# Minibinder variants along a galectin strand

The starting design is a 92-residue minibinder that lays its fifth strand alongside a strand of its target, a galectin.

Target sequence: MPVQFEAFCSGGLVPGWSLMVQGQTNSKDDEFEINFLSESGDIAFHFKPRFSNATLVCNSFQTSHWGEEEVFNVFPLELKEPFEIEIFSDSEYFHVFIQENKVAQYEHRHKPLASINKVQVLNDLRFPLVELSKKRLYRSAL

Starting design: RIAFARVTYRYPADPRDTGRITAEVQFFDEDGNLLEAIPLGLPGMTLDEALAAQRRAVAERGLADDEDDVTIRMRTDDEWVTVNVTYRLIPA

The predicted pose of the binder on its target:
Amino acid sequence: MPVQFEAFCSGGLVPGWSLMVQGQTNSKDDEFEINFLSESGDIAFHFKPRFSNATLVCNSFQTSHWGEEEVFNVFPLELKEPFEIEIFSDSEYFHVFIQENKVAQYEHRHKPLASINKVQVLNDLRFPLVELSKKRLYRSAL
Amino acid sequence: RIAFARVTYRYPADPRDTGRITAEVQFFDEDGNLLEAIPLGLPGMTLDEALAAQRRAVAERGLADDEDDVTIRMRTDDEWVTVNVTYRLIPA
């Protein structure tokens, strides 16, 4: 899958960073994914909407193995419709919001958190806007 | 007084287009007013090189990037990909 956005932060992206992705799907080949990666190249957090069955899939890829999938059935996405996805990380979870609604929460499997230092948005979103920012304490009140 | 530094880095949205990459470093005050813009004119400059140039320009002014207050924004239209990296600045 082509990398549409990639960012690297040597000080780590967890906890305290927020990712916002706006866009829409480009075609009937409709899968995109968001990955947070560690220094070792492991996938600390894999987030993939599956339009075929309207599920959100979360997992981790560590030591050459996928863990157990976590599947969420709140799916406020439609093909070729604009969306906004936000992923915020605190010390315990990745929190996922779609269209400002909480849709998933994923407990950290990868430690140490400071080693999680890269984020990628994969596949062809149309007209993407991606914003990655460090927020101090504002997000903890959500 | 300088409060923020931003790299603005642009390249053609079409990957087959080998057109110009543009980059500049911008300085802003606390209210977001542009104080200074420094074009980075090297052909083929990478984003990493533009960020290094920004760090040097910040250091020349007695300041440093606050690594705990950064925003990276990418926007794509039909013609360009635009990447902004904005740091709040702190004393060196």
């Amino acid at each position: 899958m082509p990398v549409q956005f990639e960012a690297f932060c040597s000080g780590g992206l967890v906890p305290g960073w927020s990712l916002m992705v706006q866009g829409q799907t480009n075609s009937k080949d409709d899968e995109f994914e968001i990955n947070f990666l560690s220094e070792s190249g492991d996938i600390a957090f894999h987030f993939k909407p599956r339009f075929s069955n309207a599920t959100l899939v979360c997992n981790s890829f560590q030591t050459s193995h996928w863990g157990e999938e976590e599947v969420f059935n709140v799916f406020p996405l439609e093909l070729k419709e604009p969306f906004e996805i936000e992923i915020f990380s605190d010390s315990e979870y990745f929190h996922v919001f779609i269209q400002e609604n909480k849709v998933a929460q994923y407990e950290h499997r990868h430690k140490p958190l400071a080693s999680i230092n890269k984020v990628q948005v994969l596949n062809d979103l149309r007209f993407p806007l991606v914003e990655l920012s460090k927020k101090r304490l504002y997000r903890s009140a959500l | 007084r300088i409060a923020f530094a931003r790299v603005t880095y642009r390249y053609p949205a079409d990957p087959r287009d080998t057109g110009r990459i543009t980059a500049e470093v911008q300085f802003f005050d606390e209210d977001g007013n542009l104080l200074e813009a420094i074009p980075l004119g090297l052909p083929g400059m990478t984003l990493d090189e533009a960020l290094a140039a920004q760090r040097r320009a910040v250091a020349e002014r007695g300041l440093a990037d606050d690594e705990d207050d950064v925003t990276i924004r990418m926007r794509t239209d039909d013609e360009w990909v635009t990447v902004n990296v904005t740091y709040r600045l702190i004393p060196a």

Binder V70, I72, M74 and T76 form backbone hydrogen bonds with target K134, L132, V130 and P128, respectively. Salt bridges join binder D66, D68 and R73 to target R136, K134 and E131. All structures and binding effects here are computed predictions, not measurements. Each design mutates the current lead, initially the starting binder.

## I to M at position 72

Here's the takeaway for I to M at position 72: predicted binding holds steady. The side chain trades contact with target L132 for A7, while the backbone bond persists.

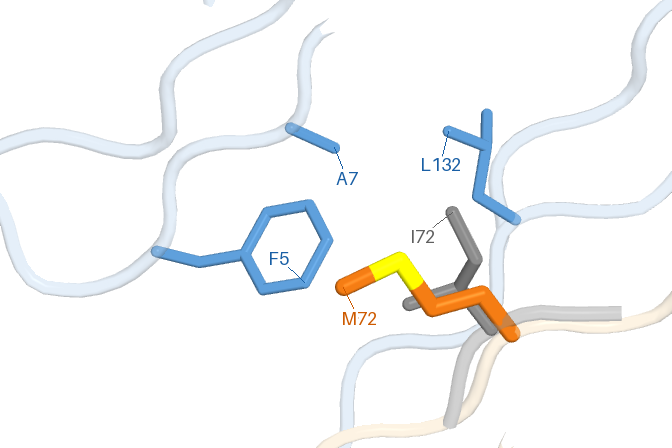
I to M at position 72, old side chain gray and new orange, with target F5, A7 and L132 in blue. These views use one predicted model apiece and draw its polar contacts as dashes; the text goes by what most predictions agree on, which may be fewer bonds.

## I to V at position 72, R to Y at position 73

Per the model, this pair of mutations probably lowers affinity. No reliable pose emerges. Tyrosine cannot reproduce arginine's salt bridge to target E131, a possible cause, but this design cannot separate the two mutations.

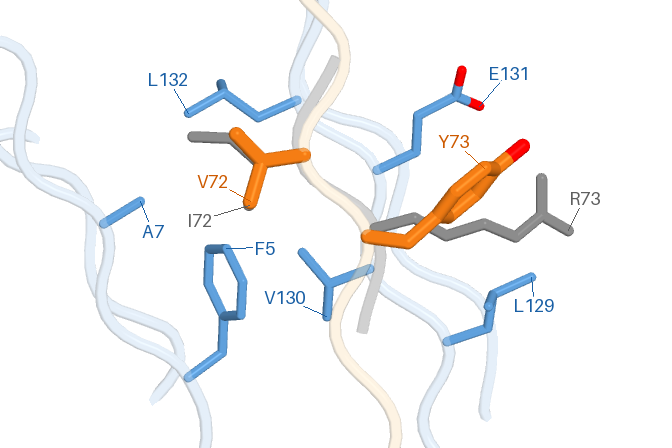
I to V at position 72 and R to Y at position 73, with target L129, E131 and L132.

## M to L at position 74

Judged against the current lead, the leucine variant's predicted hold is neither firmer nor looser. It keeps the contact with target F5 and the backbone bond to V130, so methionine's extra contact with V130 seems dispensable.

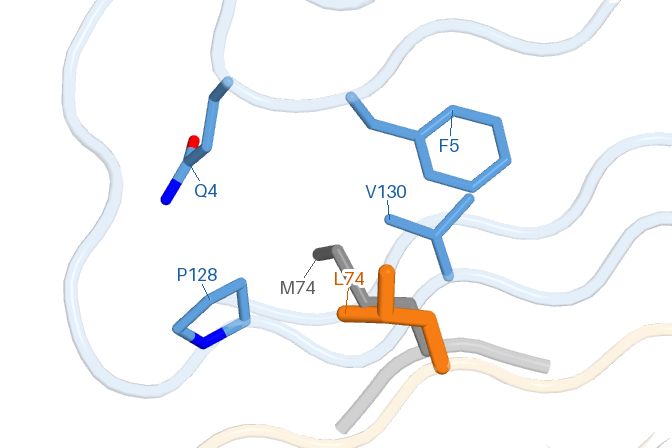
M to L at position 74, with target F5 and V130.

## T to H at position 71

With histidine at position 71, modelled binding holds steady. The ring rests against target E131 and S133, as threonine does.

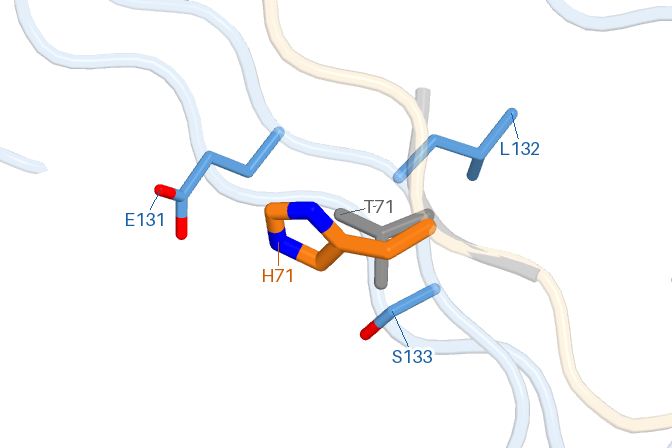
T to H at position 71, with target E131 and S133.

## D to S at position 66

Per the model, serine here probably does not alter affinity. This loop position loses its salt bridge to target R136, while binder M74 gains a contact with target Q4 that may compensate.

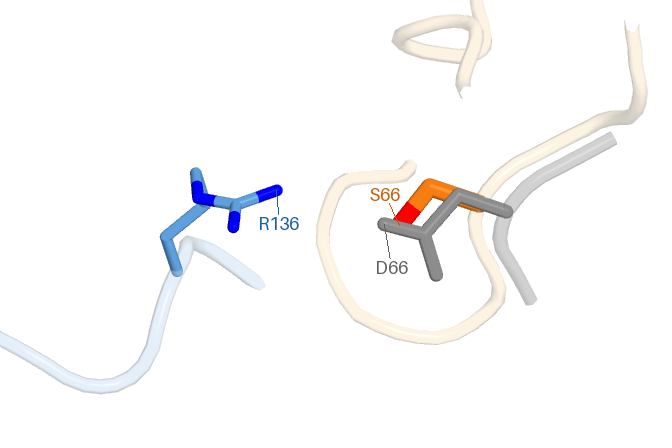
D to S at position 66, with target R136.

## I to A at position 72, D to M at position 77

This double mutant is predicted to hold about as firmly as the current lead. Alanine keeps the backbone bond to target L132 but gives up the side-chain contact. Loop position 77 has no lasting contact either way, and binder D68 gains a salt bridge to target R136.

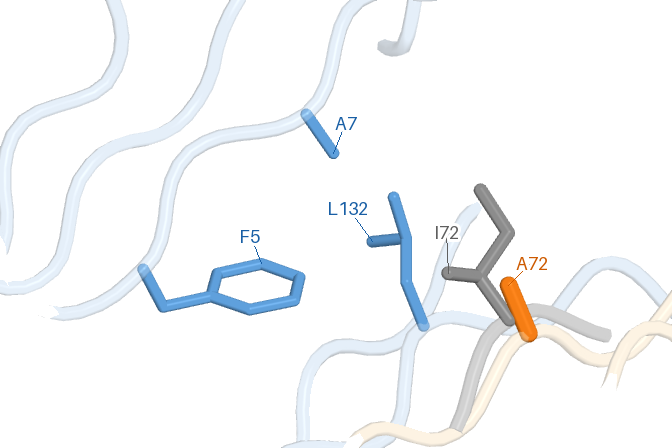
I to A at position 72, with target F5, A7 and L132.

## T to W at position 71

The takeaway for tryptophan at position 71 is that predicted binding deteriorates. The binder cannot be placed with confidence, so contacts offer no explanation. The large ring may fit poorly where threonine meets target E131 and S133.

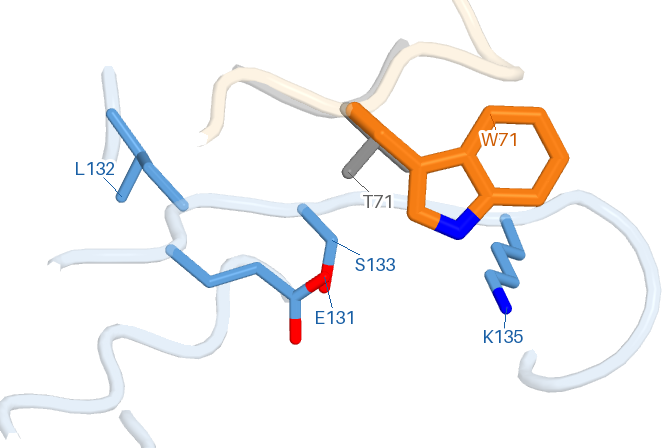
T to W at position 71, with target E131, S133 and K135.

## R to L at position 75

Per the model, leucine here probably leaves affinity unchanged. The pose differs, however: arginine lies against target L129, whereas leucine touches target V3 and forms a backbone bond with Q4. Similar rankings can conceal different arrangements.

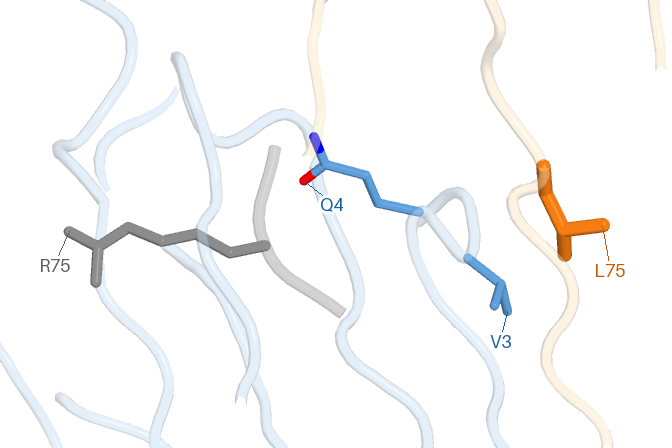
R to L at position 75, with the old binder overlaid on the new pose, beside target V3 and Q4.

## I to V at position 72

Against the current lead, valine alone gives a predicted hold neither firmer nor looser. Its side chain meets target F5 instead of L132, and the backbone bond stays. Binder D68 gains a backbone bond and salt bridge to target R136, and binder D69 pairs with target K135. Since valine is tolerated, the earlier setback probably involves R to Y at position 73.

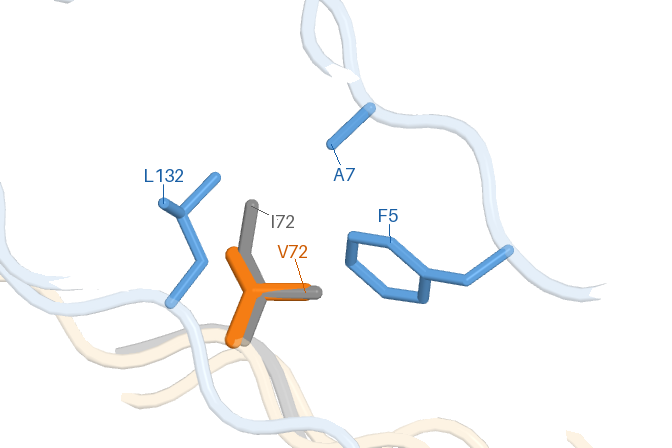
I to V at position 72, with target F5, A7 and L132.

## D to Y at position 68, R to Y at position 75

Here's the takeaway for these two tyrosines: predicted binding deteriorates sharply. There is no dependable pose to inspect. Removing the charge that pairs with target K134 could matter, as could disturbing the contact between binder position 75 and target L129.

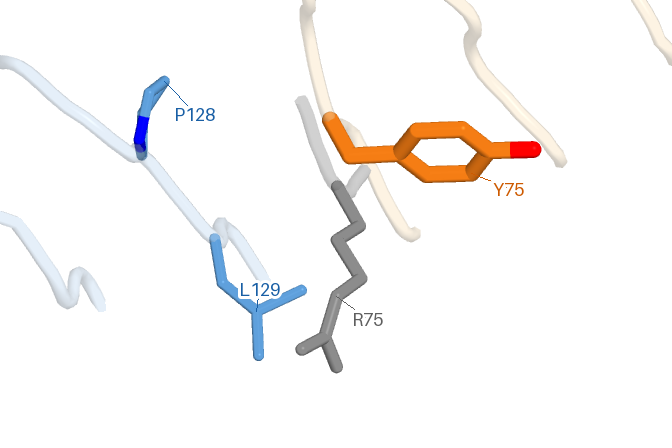
R to Y at position 75, with target P128 and L129.

## R to G at position 1, T to S at position 76

Per the model, these mutations together probably boost affinity, and both enter the current lead. Position 1 has no stable target contact before or after, and serine keeps threonine's backbone bond and contact with target P128. Elsewhere, binder D69 gains a salt bridge to target K135, and binder M74 reaches target Q4. Neither mutation can be credited alone.

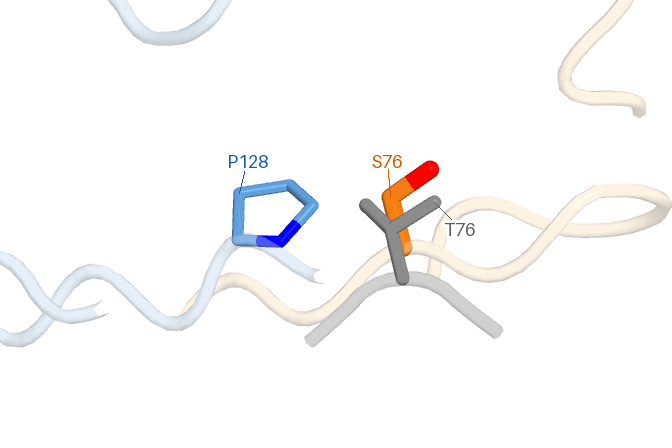
T to S at position 76, with target P128.

## M to Q at position 74

Judged against the current lead, the glutamine variant's predicted hold is firmer, and the mutation carries forward. Side-chain contact with target V130 goes, but the backbone bond and the contact with target F5 remain. The amide adds a hydrogen bond to the backbone of target Q4. That bond plausibly explains the gain, since neither methionine nor leucine makes it.

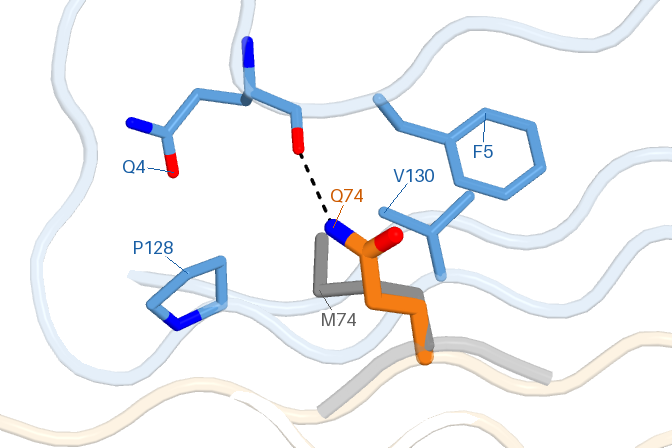
M to Q at position 74, with target Q4, F5 and V130.

## I to H at position 72

For histidine at position 72, expected binding holds steady, so isoleucine stays. In the current lead, isoleucine touches target F5 and L132, whereas histidine touches F5 and A7. The backbone bond again survives.

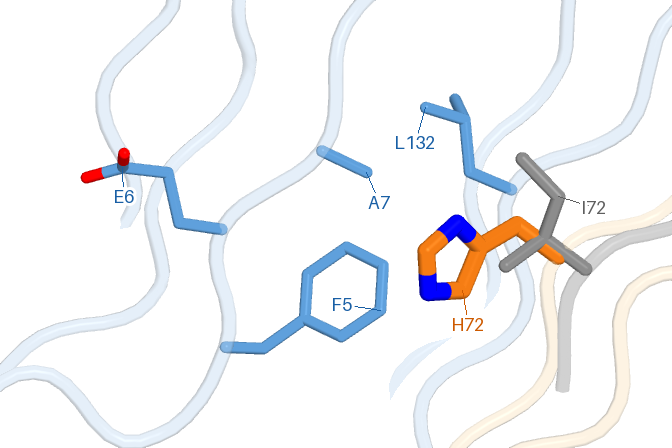
I to H at position 72, with target F5, A7 and L132.

## V to W at position 70, I to E at position 72

Per the model, this pair probably lowers affinity greatly. Tryptophan keeps valine's contact with target W17 and adds L132, while glutamate loses isoleucine's contacts with target F5 and L132. Both backbone bonds remain. A charge beside this hydrophobic patch may be costly, though tryptophan's bulk could also be responsible.

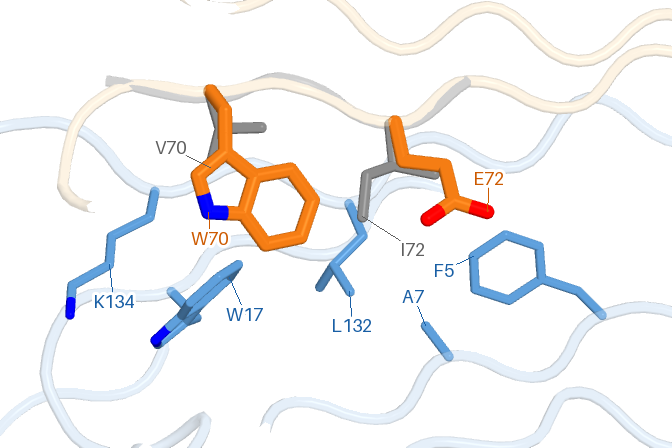
V to W at position 70 and I to E at position 72, with target F5, W17 and L132.

## D to L at position 65

The leucine variant's computed hold is firmer, making it the current lead. Neither residue at this position on the binder's fourth strand contacts the target consistently, so contacts do not explain the gain. Leucine generally suits strands better than aspartate and might stabilize the binder itself.

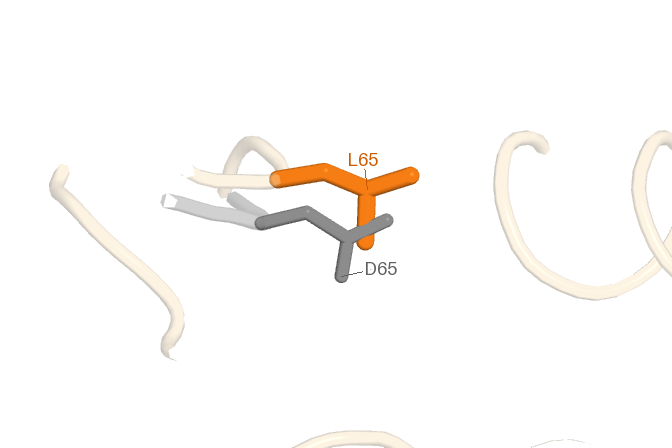
D to L at position 65, with no target residue near enough to draw.

## T to Y at position 71

Here's the takeaway for tyrosine at position 71: predicted binding deteriorates severely. It still touches target E131 and S133, but hydrogen-bonds to E131, whereas the current lead's threonine bonds to target K135. Binder R73 gains contact with target E131. However, binder D68 loses its backbone bond and contact with target R136, and binder D69 loses its salt bridge to target K135. With histidine tolerated and tryptophan not, larger rings may unsettle the neighboring loop.

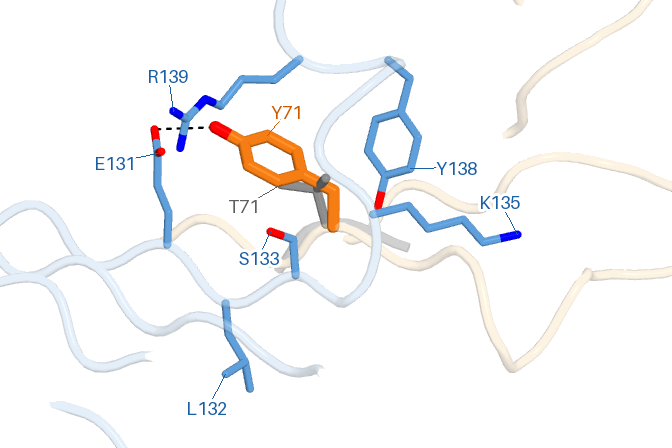
T to Y at position 71, with target E131, S133 and K135.

## Q to E at position 74

Per the model, glutamate here probably causes a large drop in affinity. It retains the contact with target F5 and the backbone bond to V130, but loses the hydrogen bond to target Q4. Binder D68 and I72 also stop resting against target R136 and F5, respectively. Glutamate resembles glutamine in shape, so its charge and inability to donate a side-chain hydrogen bond are the likely problems.

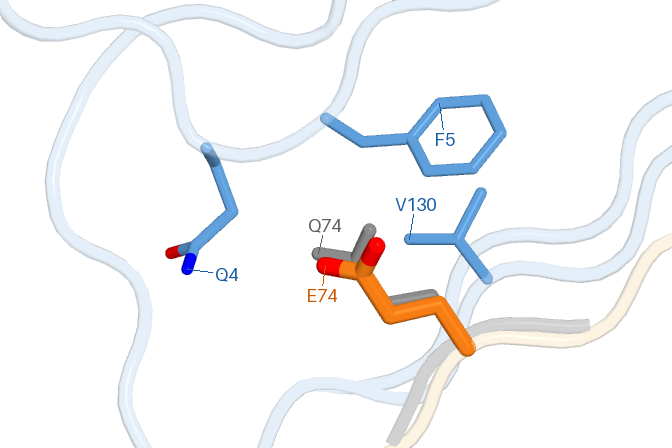
Q to E at position 74, with target Q4, F5 and V130.

## D to V at position 68

Judged against the current lead, this valine variant's predicted hold is far looser. Aspartate forms a salt bridge with target K134 and a backbone bond with R136, while valine only grazes that loop. The salt bridges from binder D69 and R73 also vanish, and binder R88 comes near the like charge of target R136. The aspartate appears to anchor a wider network.

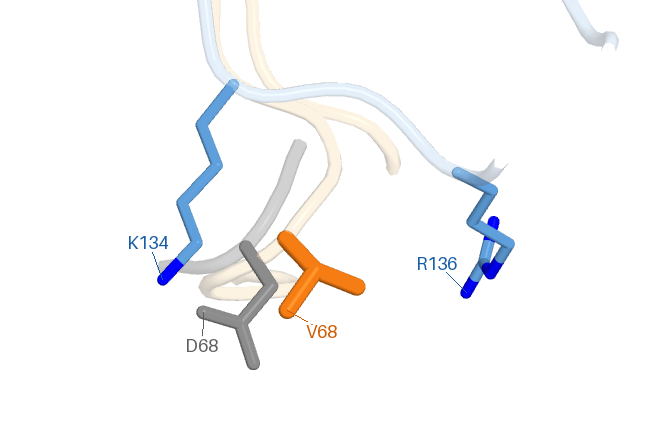
D to V at position 68, with target K134 and R136.

## D to E at position 66

With glutamate at position 66, predicted binding deteriorates. The salt bridge to target R136 gives way to a glancing contact. Serine also loses that bridge, without penalty in an earlier background, so glutamate's extra length may be the difficulty.

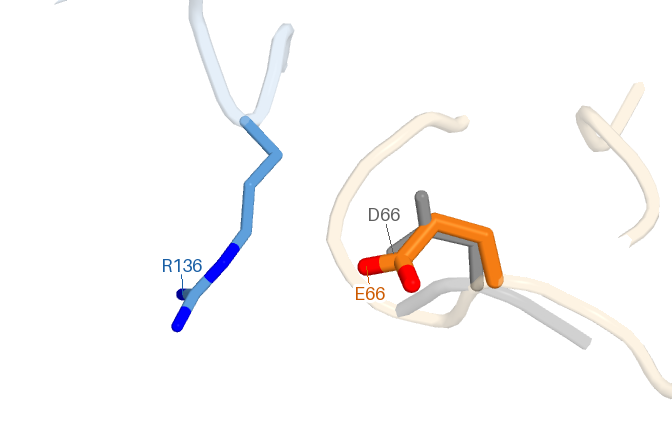
D to E at position 66, with target R136.

## The best-ranked design

The overall best combines R to G at position 1, D to L at position 65, M to Q at position 74 and T to S at position 76. It ranks far above the start, with a confidently predicted interface.

Final sequence: GIAFARVTYRYPADPRDTGRITAEVQFFDEDGNLLEAIPLGLPGMTLDEALAAQRRAVAERGLALDEDDVTIRQRSDDEWVTVNVTYRLIPA

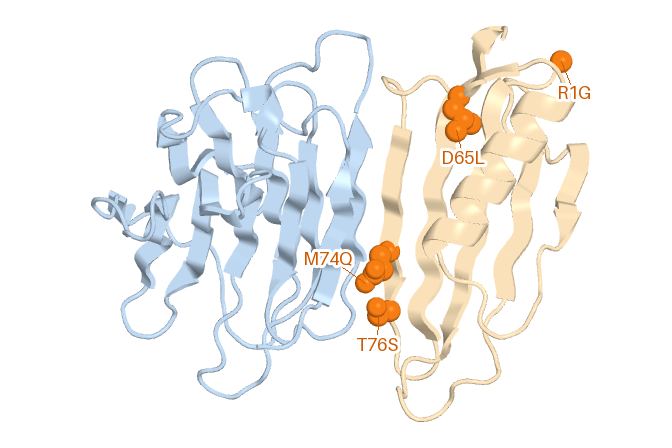
The final complex, with the target pale blue, the binder pale orange and side chains that differ from the start as orange spheres.

## What this galectin wants from a binder

The predictions favor a binder strand whose positions 70, 72, 74 and 76 pair with the target backbone, preceded by an acidic loop. Aspartates at binder positions 66, 68 and 69 meet target R136, K134 and K135, with binder D68 appearing especially important.

Along the binder strand, they favor glutamine at 74 to bond with the backbone of target Q4, arginine at 73 opposite target E131, and a modestly sized residue such as threonine at 71. Valine at 70 covers target W17, while position 72 accepts several uncharged side chains. Leucine at 65 helps without steady target contact, and glycine at 1 and serine at 76 are supported only as a pair.

They disfavor tyrosine or tryptophan at 71, glutamate at 66 or 74, and valine at 68. Tryptophan at 70, glutamate at 72 and tyrosine at 68, 73 or 75 are also suspect, though each appears only in a double mutant.